# Designing an antibody against a Cellvibrio DUF4214 protein

The target is a DUF4214 domain-containing protein from Cellvibrio.

Target sequence: MPDSSGHPAQHQPKLLPVVRRVIQQLDALFIDCAGTSEAPWLADTYRYWLAGGRTGPSGLRHYVQALGAQLSTPEPRATFMQQAERVLIHLQSGYAN

Starting antibody Fv, numbered sequentially along each chain: VH: QVQLVQSGAEVKKPGSSVKVSCKASGGDIDVFSLSWVRQAPGQGLEWMGWIYAMSEKTNYAQKFQGRVIITADESSNTAYMELNSLKSEDTAVYYCAKPADTIPQPGQKSSTVYFDIWGQGTMVTVSS VL: DIVLTQTPLSLPVSLGDQASISCRSSQSLLDSNGNTVLHWYLQKPGQSPKLLIYKVSNRFSGVPDRFSGSGSGTDFTLKISRVEAEDLGVYFCSQSLNYNSITFGAGTKLELK

Predicted structure:
Amino acid sequence: MPDSSGHPAQHQPKLLPVVRRVIQQLDALFIDCAGTSEAPWLADTYRYWLAGGRTGPSGLRHYVQALGAQLSTPEPRATFMQQAERVLIHLQSGYAN
Amino acid sequence: QVQLVQSGAEVKKPGSSVKVSCKASGGDIDVFSLSWVRQAPGQGLEWMGWIYAMSEKTNYAQKFQGRVIITADESSNTAYMELNSLKSEDTAVYYCAKPADTIPQPGQKSSTVYFDIWGQGTMVTVSS
Amino acid sequence: DIVLTQTPLSLPVSLGDQASISCRSSQSLLDSNGNTVLHWYLQKPGQSPKLLIYKVSNRFSGVPDRFSGSGSGTDFTLKISRVEAEDLGVYFCSQSLNYNSITFGAGTKLELK
Repeated sequence: MPDSSGHPAQHQPKLLPVVRRVIQQLDALFIDCAGTSEAPWLADTYRYWLAGGRTGPSGLRHYVQALGAQLSTPEPRATFMQQAERVLIHLQSGYAN
Repeated sequence: QVQLVQSGAEVKKPGSSVKVSCKASGGDIDVFSLSWVRQAPGQGLEWMGWIYAMSEKTNYAQKFQGRVIITADESSNTAYMELNSLKSEDTAVYYCAKPADTIPQPGQKSSTVYFDIWGQGTMVTVSS
Repeated sequence: DIVLTQTPLSLPVSLGDQASISCRSSQSLLDSNGNTVLHWYLQKPGQSPKLLIYKVSNRFSGVPDRFSGSGSGTDFTLKISRVEAEDLGVYFCSQSLNYNSITFGAGTKLELK
């Protein structure tokens, strides 16, 4: 049953389209850095982040941290964190592509 | 609580294709991956592949690579499995299944997959 | 692919009996996180498979404590301490060491004598 504020009272709130697109970019970066295609693992991470409740654009740094925490090897983690930061900065400043 | 409801039984001729649907309710298809598993009559279970709709990622068992296409439509909360170039050996019940939710732990490289929710199954019969 | 060999393929029992089902893996199922990724499912006649036990010995929610799992490395056992009519069906072991090659045993049919 939806609440009176117009937000669905469902299991998972709908993401803003821009947040969804950035999540997809971050997942792709993570897969590249991790060298794996274990999507059930990504789904668990995404669901955990949703439960944290900060699912607007400002919450994307928490998602980056959640993905990075899953990389136990320092070099892939550092590469992921650096590239993910560039995605977030590019989003904030607007971008040509 | 998530539920998975599949499309009805189908009878197909060899060489044709089949597309089975799996509609999720009680949860958004974007928050979990979905696998397809089949079972020939009197036989065991055979994993075919998975999709994670949020990331638009799929992966297929080597046996089915090139013949199976797994897709999802987030607007209808439905996943699909299409199997091409059907043979009589493809006669089976086809299941969609969801892995149990797990809590990611720091430093973990992967989640353990075991299926806690299954669709009711779709019988596909391939005969001439 | 990792081959899972179940024995016996058919297990006739009387209600109240103990039952023991074996699953042997062609290689170790210990993953890099320290988990042994061997799971058990029950498929009752005309139904979808249902999860019983995950990671060797963990009973899934709602599964009675008469079901227990044990084993390590390559050798695993499912035990039922007192078989009830609702336990009849086919038991499958499954491994998930690699998400890209999940496999199942051929099944063990638990049936009345």

All structures and binding changes here are computed from predicted interfaces, and none is measured.

## Variant 1: heavy-chain lysine 57 to threonine and serine 110 to arginine

In the starting design, our first reference, heavy-chain Lys57 rests against target Ile31, while Ser110 grazes target Trp41. Do these swaps improve binding?

Result: No, the predicted effect is roughly neutral, and the reference stays. Arg110 lies against target Trp41, but the shorter Thr57 leaves Ile31 and only brushes target Ala39. A gain and a loss may be cancelling.

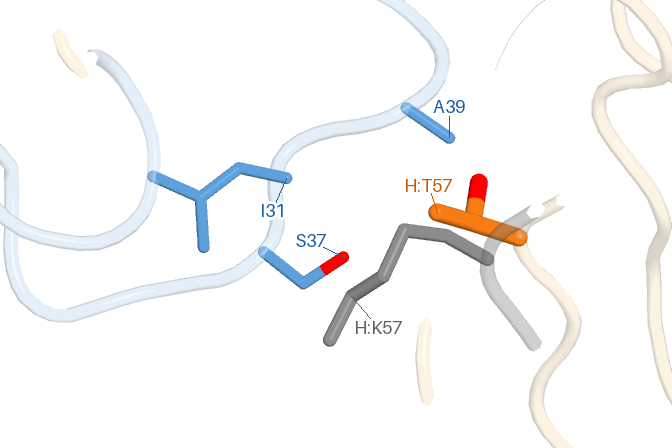
Heavy-chain lysine 57 to threonine, with the old side chain gray, the new one orange, and target Ile31, Ser37 and Ala39 blue. These views use one predicted model apiece and draw its polar contacts as dashes; the text counts only contacts that most of the models share.

## Variant 2: heavy-chain threonine 102 to glutamine

Thr102, in CDR-H3, forms backbone hydrogen bonds with target Asp44 and Arg47, and its side chain also bonds to Asp44. Is the glutamine variant a poorer binder than the reference?

Result: No, it is predicted to bind better and becomes the reference. Gln102 keeps the backbone bonds and gives up the side-chain bond. That bond seems dispensable, though the contacts do not explain the gain.

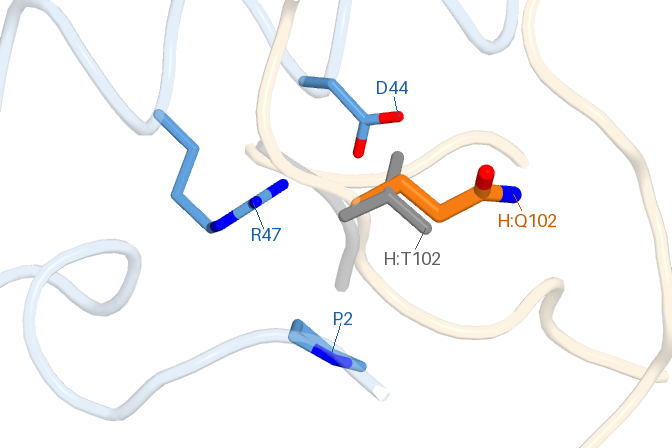
Heavy-chain threonine 102 to glutamine, with target Pro2, Asp44 and Arg47.

## Variant 3: heavy-chain serine 33 to isoleucine and aspartate 101 to serine

Ser33, in CDR-H1, skims target Pro40 and Ala43. Asp101, in CDR-H3, forms a salt bridge with target Arg47 but sits near the like-charged target Asp44. Would dropping this variant mean missing a better binder?

Result: No, modelled binding is about the same. Ile33 settles against target Ala39 and Pro40, and Ser101 hydrogen-bonds to Arg47. Added packing and less repulsion may offset losing the salt bridge and heavy-chain Lys57's contact with target Ile31.

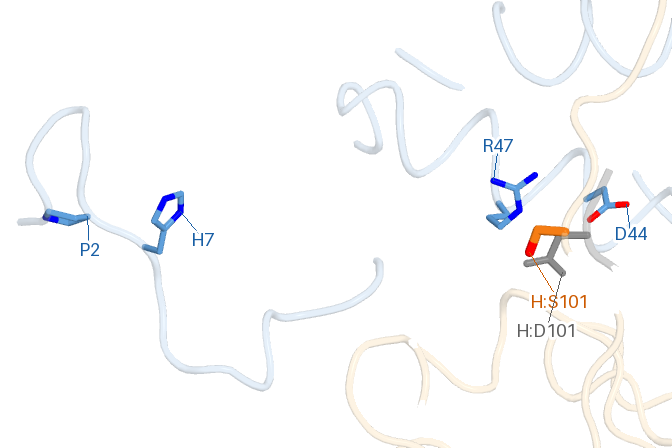
Heavy-chain aspartate 101 to serine, with target Asp44 and Arg47.

## Variant 4: heavy-chain valine 31 to isoleucine and tyrosine 52 to phenylalanine

Val31, in CDR-H1, leans on target Tyr46, and Tyr52, in CDR-H2, covers target Leu42 and Ala43. Do these swaps improve binding?

Result: No, they make predicted binding worse. Phe52 adds contact with Tyr46, while Ile31 trades that contact for a backbone hydrogen bond to target Arg47. Heavy-chain Gln102 loses its own bond to Arg47. The loops may sit less well on this helix, but either swap could be responsible.

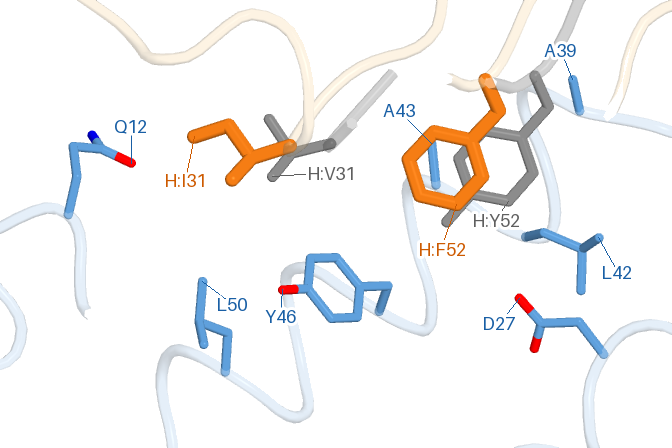
Heavy-chain valine 31 to isoleucine and tyrosine 52 to phenylalanine, with target Leu42, Ala43 and Tyr46.

## Variant 5: heavy-chain aspartate 101 to glutamate and serine 110 to leucine

Asp101 pairs with target Arg47, and Ser110 lightly meets target Glu38 and Trp41. Is this variant a poorer binder than the reference?

Result: No, it is computed to be equivalent. Glu101 keeps the salt bridge while avoiding target Asp44, and Leu110 rests on Trp41. However, heavy-chain Ser111 loses its hydrogen bond to Asp44 and its contact with target Pro40, perhaps cancelling any benefit.

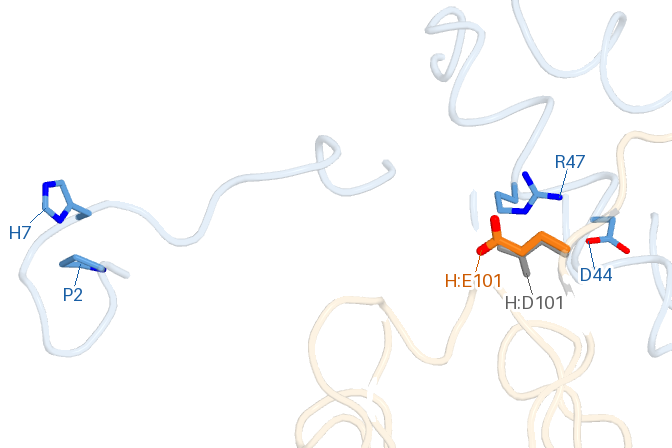
Heavy-chain aspartate 101 to glutamate, with target Asp44 and Arg47.

## Variant 6: heavy-chain phenylalanine 32 to leucine and proline 104 to lysine

Phe32, in CDR-H1, just reaches target Ala43. Pro104, in CDR-H3, nestles against target Asp44, Thr45 and Tyr48. If we set this variant aside, do we lose a better binder?

Result: No, drop it; predicted binding declines. Leu32 remains marginal. Lys104 replaces proline's packing with a salt bridge to Asp44, and heavy-chain Gln102 loses its backbone bond there. A rigid ring may suit this surface better than a complementary charge, although the swaps are not separated.

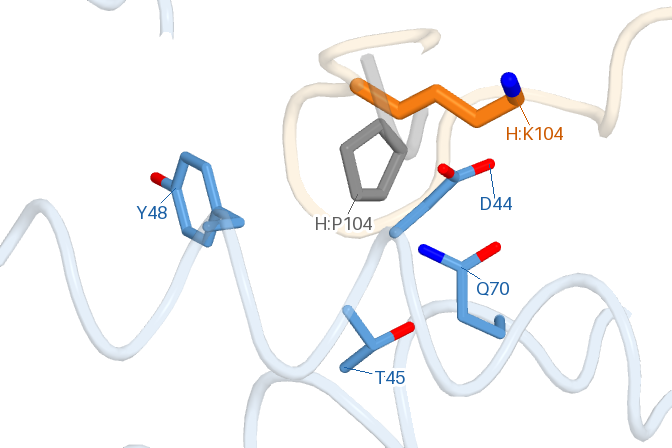
Heavy-chain proline 104 to lysine, with target Asp44, Thr45 and Tyr48.

## Variant 7: heavy-chain serine 33 to threonine and serine 111 to threonine

Ser33 grazes target Pro40 and Ala43. Ser111, in CDR-H3, lies against target Pro40 and Trp41 and hydrogen-bonds to target Asp44. Does adding a methyl group to each improve binding?

Result: Yes, predicted binding improves, and both swaps enter the reference. Thr33 now meets target Ala39, whereas Thr111 only brushes target Glu38, and heavy-chain Glu74 loses its salt bridge to target Arg20. The methyl at 33 plausibly suits the small nonpolar patch, but neither swap can be credited alone.

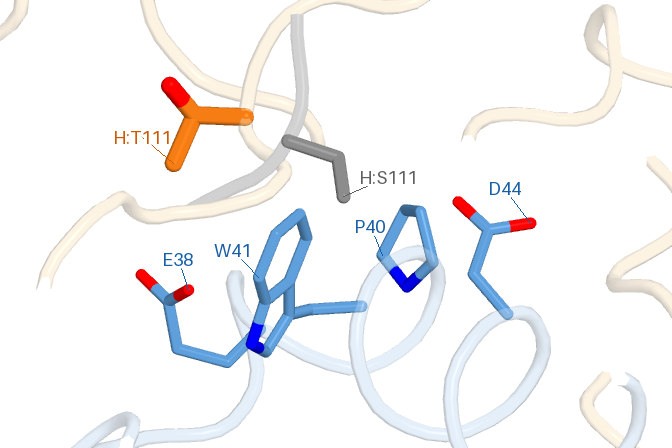
Heavy-chain serine 111 to threonine, with target Glu38, Pro40, Trp41 and Asp44.

## Variant 8: heavy-chain methionine 54 to aspartate and glutamine 108 to tryptophan

Met54, in CDR-H2, fits among target Arg20, Ile23 and Tyr46, with a backbone hydrogen bond to target Gln24. Gln108, in CDR-H3, skims target Trp41. Is this variant a poorer binder than the reference?

Result: Yes, it is predicted to be far poorer. Asp54 forms a salt bridge with Arg20 but loses Ile23 and approaches the negative target Asp27. Trp108 makes a backbone bond to target Gln70, while heavy-chain Gly107 loses its bond to target Ala69. Placing a charge in a partly nonpolar site beside another acid is a likely cost, and the tryptophan may add to it.

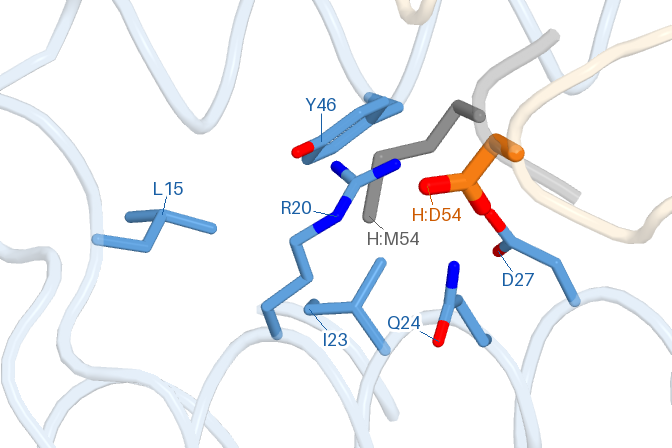
Heavy-chain methionine 54 to aspartate, with target Arg20, Ile23, Asp27 and Tyr46.

## Variant 9: heavy-chain tyrosine 52 to phenylalanine and proline 104 to serine

Tyr52 covers target Leu42 and Ala43, and Pro104 sits against target Trp41, Asp44 and Tyr48. Would leaving this variant out cost us a better binder?

Result: No, leave it out; modelled binding falls sharply. Phe52 again reaches target Tyr46, but Ser104 keeps only faint contact with Asp44 and Tyr48. Heavy-chain Pro106 now meets Tyr48, evidently without making up the difference. Losing the ring at 104 may loosen the loop, on top of any cost at 52.

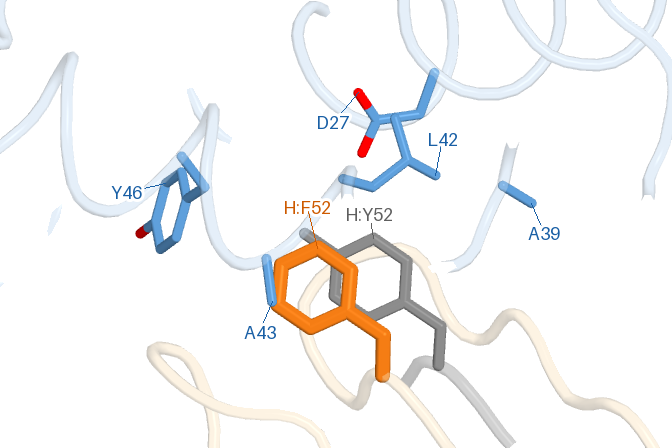
Heavy-chain tyrosine 52 to phenylalanine, with target Leu42, Ala43 and Tyr46.

## Variant 10: heavy-chain alanine 53 to tyrosine

Ala53, in CDR-H2, makes only glancing contact with target Arg20. Does tyrosine improve binding?

Result: No, it makes computed binding worse. Tyr53 engages Arg20 no more closely, although heavy-chain Glu74 regains its salt bridge there. Heavy-chain Trp50 loses its packing with target Thr36, and light-chain Asn100 with target Ser37. Accommodating the ring may shift the antibody slightly.

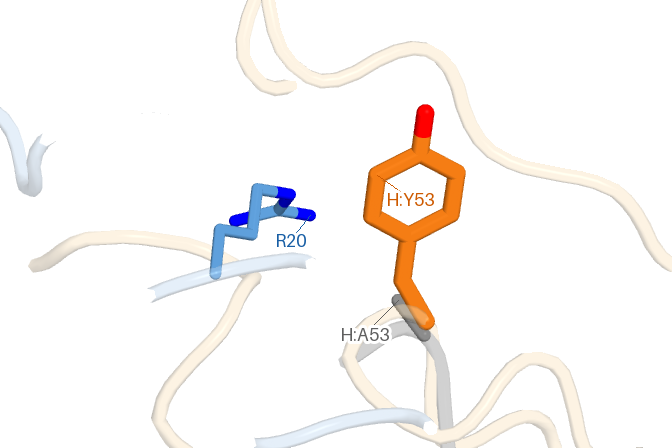
Heavy-chain alanine 53 to tyrosine, with target Arg20.

## Variant 11: heavy-chain tyrosine 52 to phenylalanine

Here the only change removes the hydroxyl from Tyr52, which lies over target Leu42 and Ala43. Is this variant a poorer binder than the reference?

Result: Yes, it is predicted to be poorer. Phe52 keeps those contacts and adds target Tyr46, and heavy-chain Glu74 pairs with target Arg20, so the contacts do not explain the decline. Because the swap stands alone, we can infer that the hydroxyl matters, perhaps in positioning the ring.

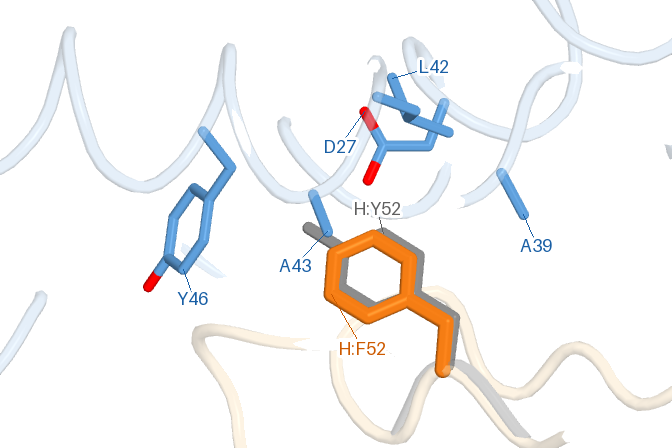
Heavy-chain tyrosine 52 to phenylalanine, with target Asp27, Leu42, Ala43 and Tyr46.

## Variant 12: heavy-chain aspartate 30 to asparagine and isoleucine 103 to alanine

Asp30, in CDR-H1, forms a salt bridge with target Arg20, and Ile103, in CDR-H3, leans on target Tyr48. Would dropping this variant mean missing a better binder?

Result: No, it is expected to bind about the same. Asn30 loses the salt bridge, but heavy-chain Glu74 pairs with Arg20 and may compensate. Ala103 still meets Tyr48, suggesting that this contact needs little bulk.

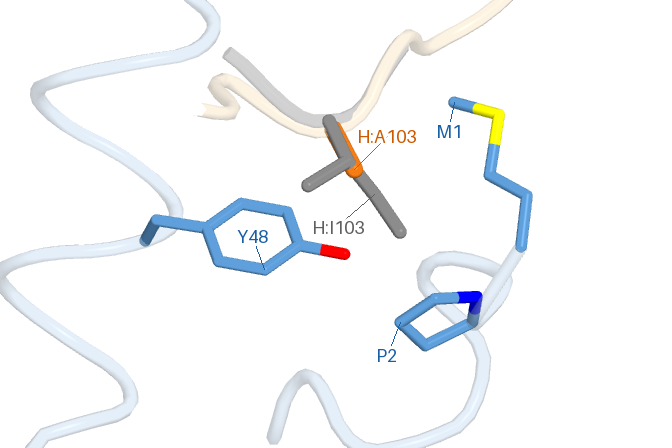
Heavy-chain isoleucine 103 to alanine, with target Met1, Pro2 and Tyr48.

## Variant 13: heavy-chain aspartate 28 to asparagine

Asp28, in CDR-H1, has no lasting contact with the target in the reference. Does removing its charge improve binding?

Result: No, the modelled effect is roughly neutral. Asn28 finds no stable partner either, so charge probably matters little at this edge of the interface.

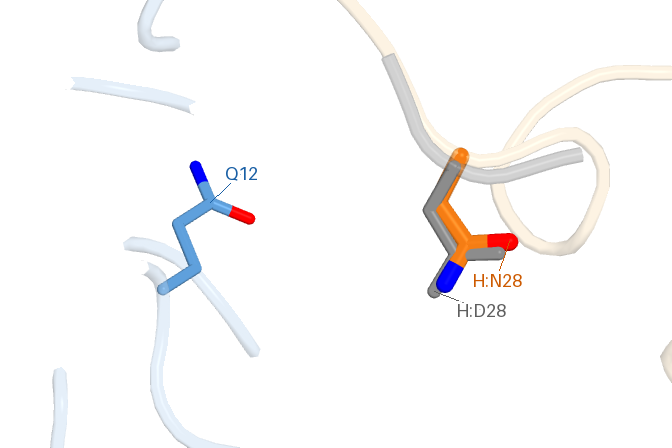
Heavy-chain aspartate 28 to asparagine, with target Gln12.

## Variant 14: heavy-chain methionine 54 to leucine and proline 106 to leucine

Met54 lies among target Arg20, Ile23 and Tyr46, while Pro106, in CDR-H3, brushes target Ala69. Is this variant a poorer binder than the reference?

Result: Yes, its predicted binding is far weaker. Leu54 keeps methionine's partners, and Leu106 presses against Ala69. Elsewhere, heavy-chain Trp50 leaves target Thr36, and heavy-chain Gln102 loses its backbone bond to target Asp44. Branching at 54, a more flexible CDR-H3, or both may disturb the wider fit.

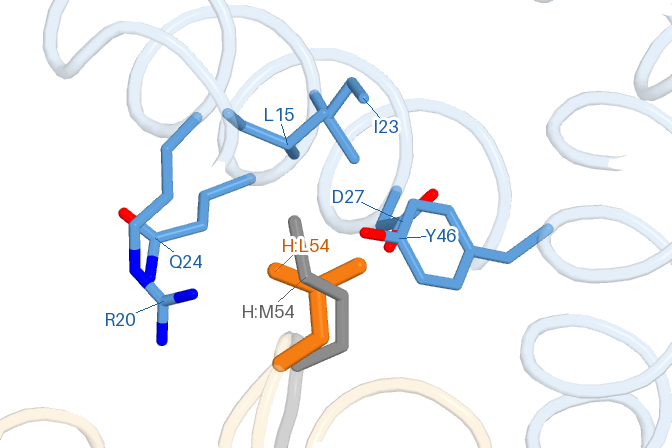
Heavy-chain methionine 54 to leucine, with target Arg20, Ile23, Gln24 and Tyr46.

## Variant 15: heavy-chain methionine 54 to leucine and aspartate 101 to glutamate

Met54 occupies its site beside target Ile23, and Asp101 pairs with target Arg47. If we pass over this variant, do we miss a better binder?

Result: No, drop it; computed binding declines. Leu54 again keeps the local contacts, but Glu101 touches Arg47 without a salt bridge. Heavy-chain Trp50 and light-chain Asn100 lose target Thr36, although light-chain Tyr99 gains hydrogen bonds to the nearby target backbone. Since Glu101 is tolerated in variant 5, suspicion falls on leucine, without proof.

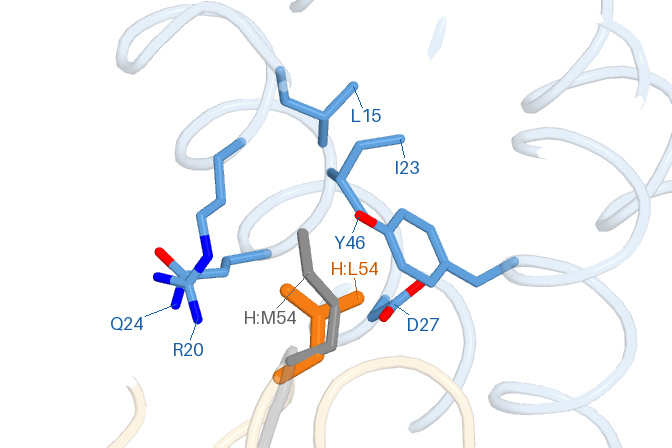
Heavy-chain methionine 54 to leucine, with target Leu15, Arg20, Ile23 and Tyr46.

## Variant 16: heavy-chain tyrosine 52 to tryptophan

Tyr52 rests on the target helix at Leu42 and Ala43. Does a larger aromatic side chain improve binding?

Result: No, it makes predicted binding much worse. Trp52 adds target Ala39 and Tyr46 to its contacts, but heavy-chain Gly107 loses its backbone bond to target Ala69, and light-chain Asn100 comes away from target Ser37. The bulkier ring may gain local contact at the expense of the overall fit.

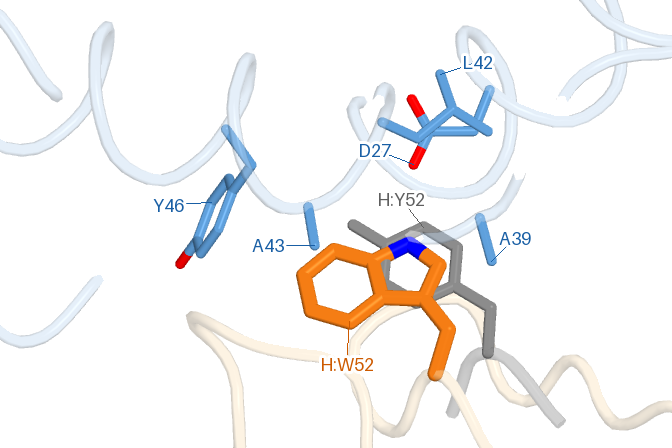
Heavy-chain tyrosine 52 to tryptophan, with target Ala39, Leu42, Ala43 and Tyr46.

## Variant 17: heavy-chain lysine 57 to isoleucine and light-chain tyrosine 99 to threonine

Lys57, in CDR-H2, lies along target Ile31, and Tyr99, in CDR-L3, sits against target Pro40. Is this variant a poorer binder than the reference?

Result: No, it is predicted to bind better and becomes the reference. Ile57 keeps Ile31 and adds target Thr36. Thr99 keeps Pro40 and hydrogen-bonds to the backbone of target Ser37, while heavy-chain Glu74 regains target Arg20. Nonpolar packing at 57 and a well-placed hydroxyl at 99 may both help, though their shares are unknown.

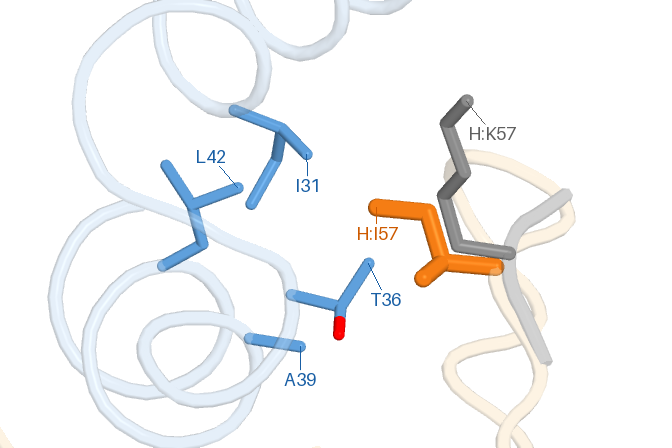
Heavy-chain lysine 57 to isoleucine, with target Ile31, Thr36, Ala39 and Leu42.

## Variant 18: heavy-chain lysine 109 to arginine

Lys109, in CDR-H3, skims target Glu38, Gln70 and Ser72. Would dropping this variant mean missing a better binder?

Result: No, modelled binding is about the same, and the reference stays. Arg109 hydrogen-bonds to Ser72, but such a peripheral bond may do little more than replace one with water.

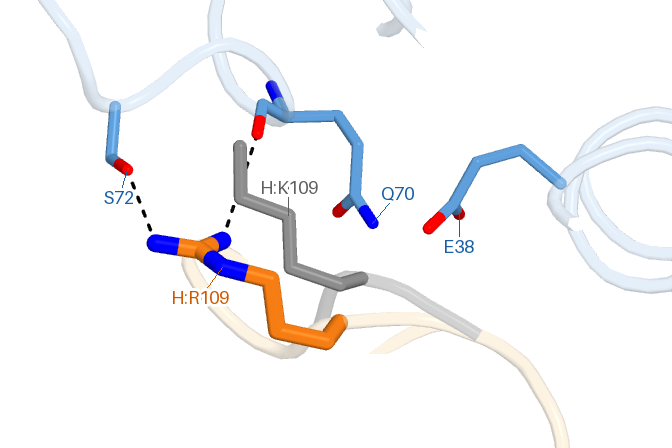
Heavy-chain lysine 109 to arginine, with target Glu38, Gln70 and Ser72.

## What does this target want from a binder?

The best design is variant 17, predicted to bind far better than the start, with a confidently modelled interface. It carries heavy-chain Thr33, Ile57, Gln102 and Thr111, plus light-chain Thr99.

Final sequence: VH: QVQLVQSGAEVKKPGSSVKVSCKASGGDIDVFTLSWVRQAPGQGLEWMGWIYAMSEITNYAQKFQGRVIITADESSNTAYMELNSLKSEDTAVYYCAKPADQIPQPGQKSTTVYFDIWGQGTMVTVSS VL: DIVLTQTPLSLPVSLGDQASISCRSSQSLLDSNGNTVLHWYLQKPGQSPKLLIYKVSNRFSGVPDRFSGSGSGTDFTLKISRVEAEDLGVYFCSQSLNTNSITFGAGTKLELK

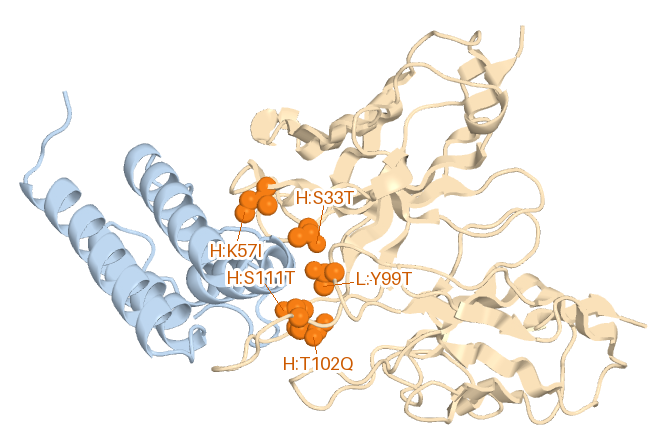
The final complex, with the target pale blue, the binder pale orange, and side chains that differ from the start as orange spheres.

In heavy-chain CDR-H2, the predictions favor tyrosine at 52 over target Leu42 and Ala43, and flexible, unbranched methionine at 54 among target Arg20, Ile23 and Tyr46. Every variant that changes either fares worse, though only position 52 is tested alone. Between them, small alanine is preferred to tyrosine. Nearby, heavy-chain Asp30 and Glu74 supply acidic partners for target Arg20.

In CDR-H3, they favor heavy-chain Gln102, with its backbone bonds to target Asp44 and Arg47, and the compact ring of Pro104 against target Trp41 and Tyr48. In the final model, heavy-chain Thr111 also lies against target Pro40 and Trp41 and hydrogen-bonds to Asp44.

Around target Ile31 through Pro40, they favor modest, branched side chains: heavy-chain Thr33 and Ile57 for packing, and light-chain Thr99 for a hydrogen bond to the target backbone. Each arrives with another swap, so its individual value remains an inference.

The predictions argue against extra bulk at heavy-chain 52 or 53 and against removing the hydroxyl at 52. Less certainly, they disfavor an acidic or branched residue at heavy-chain 54 and the loss of proline at 104. A new local contact is not enough on its own, so judge each swap by what happens across the whole interface.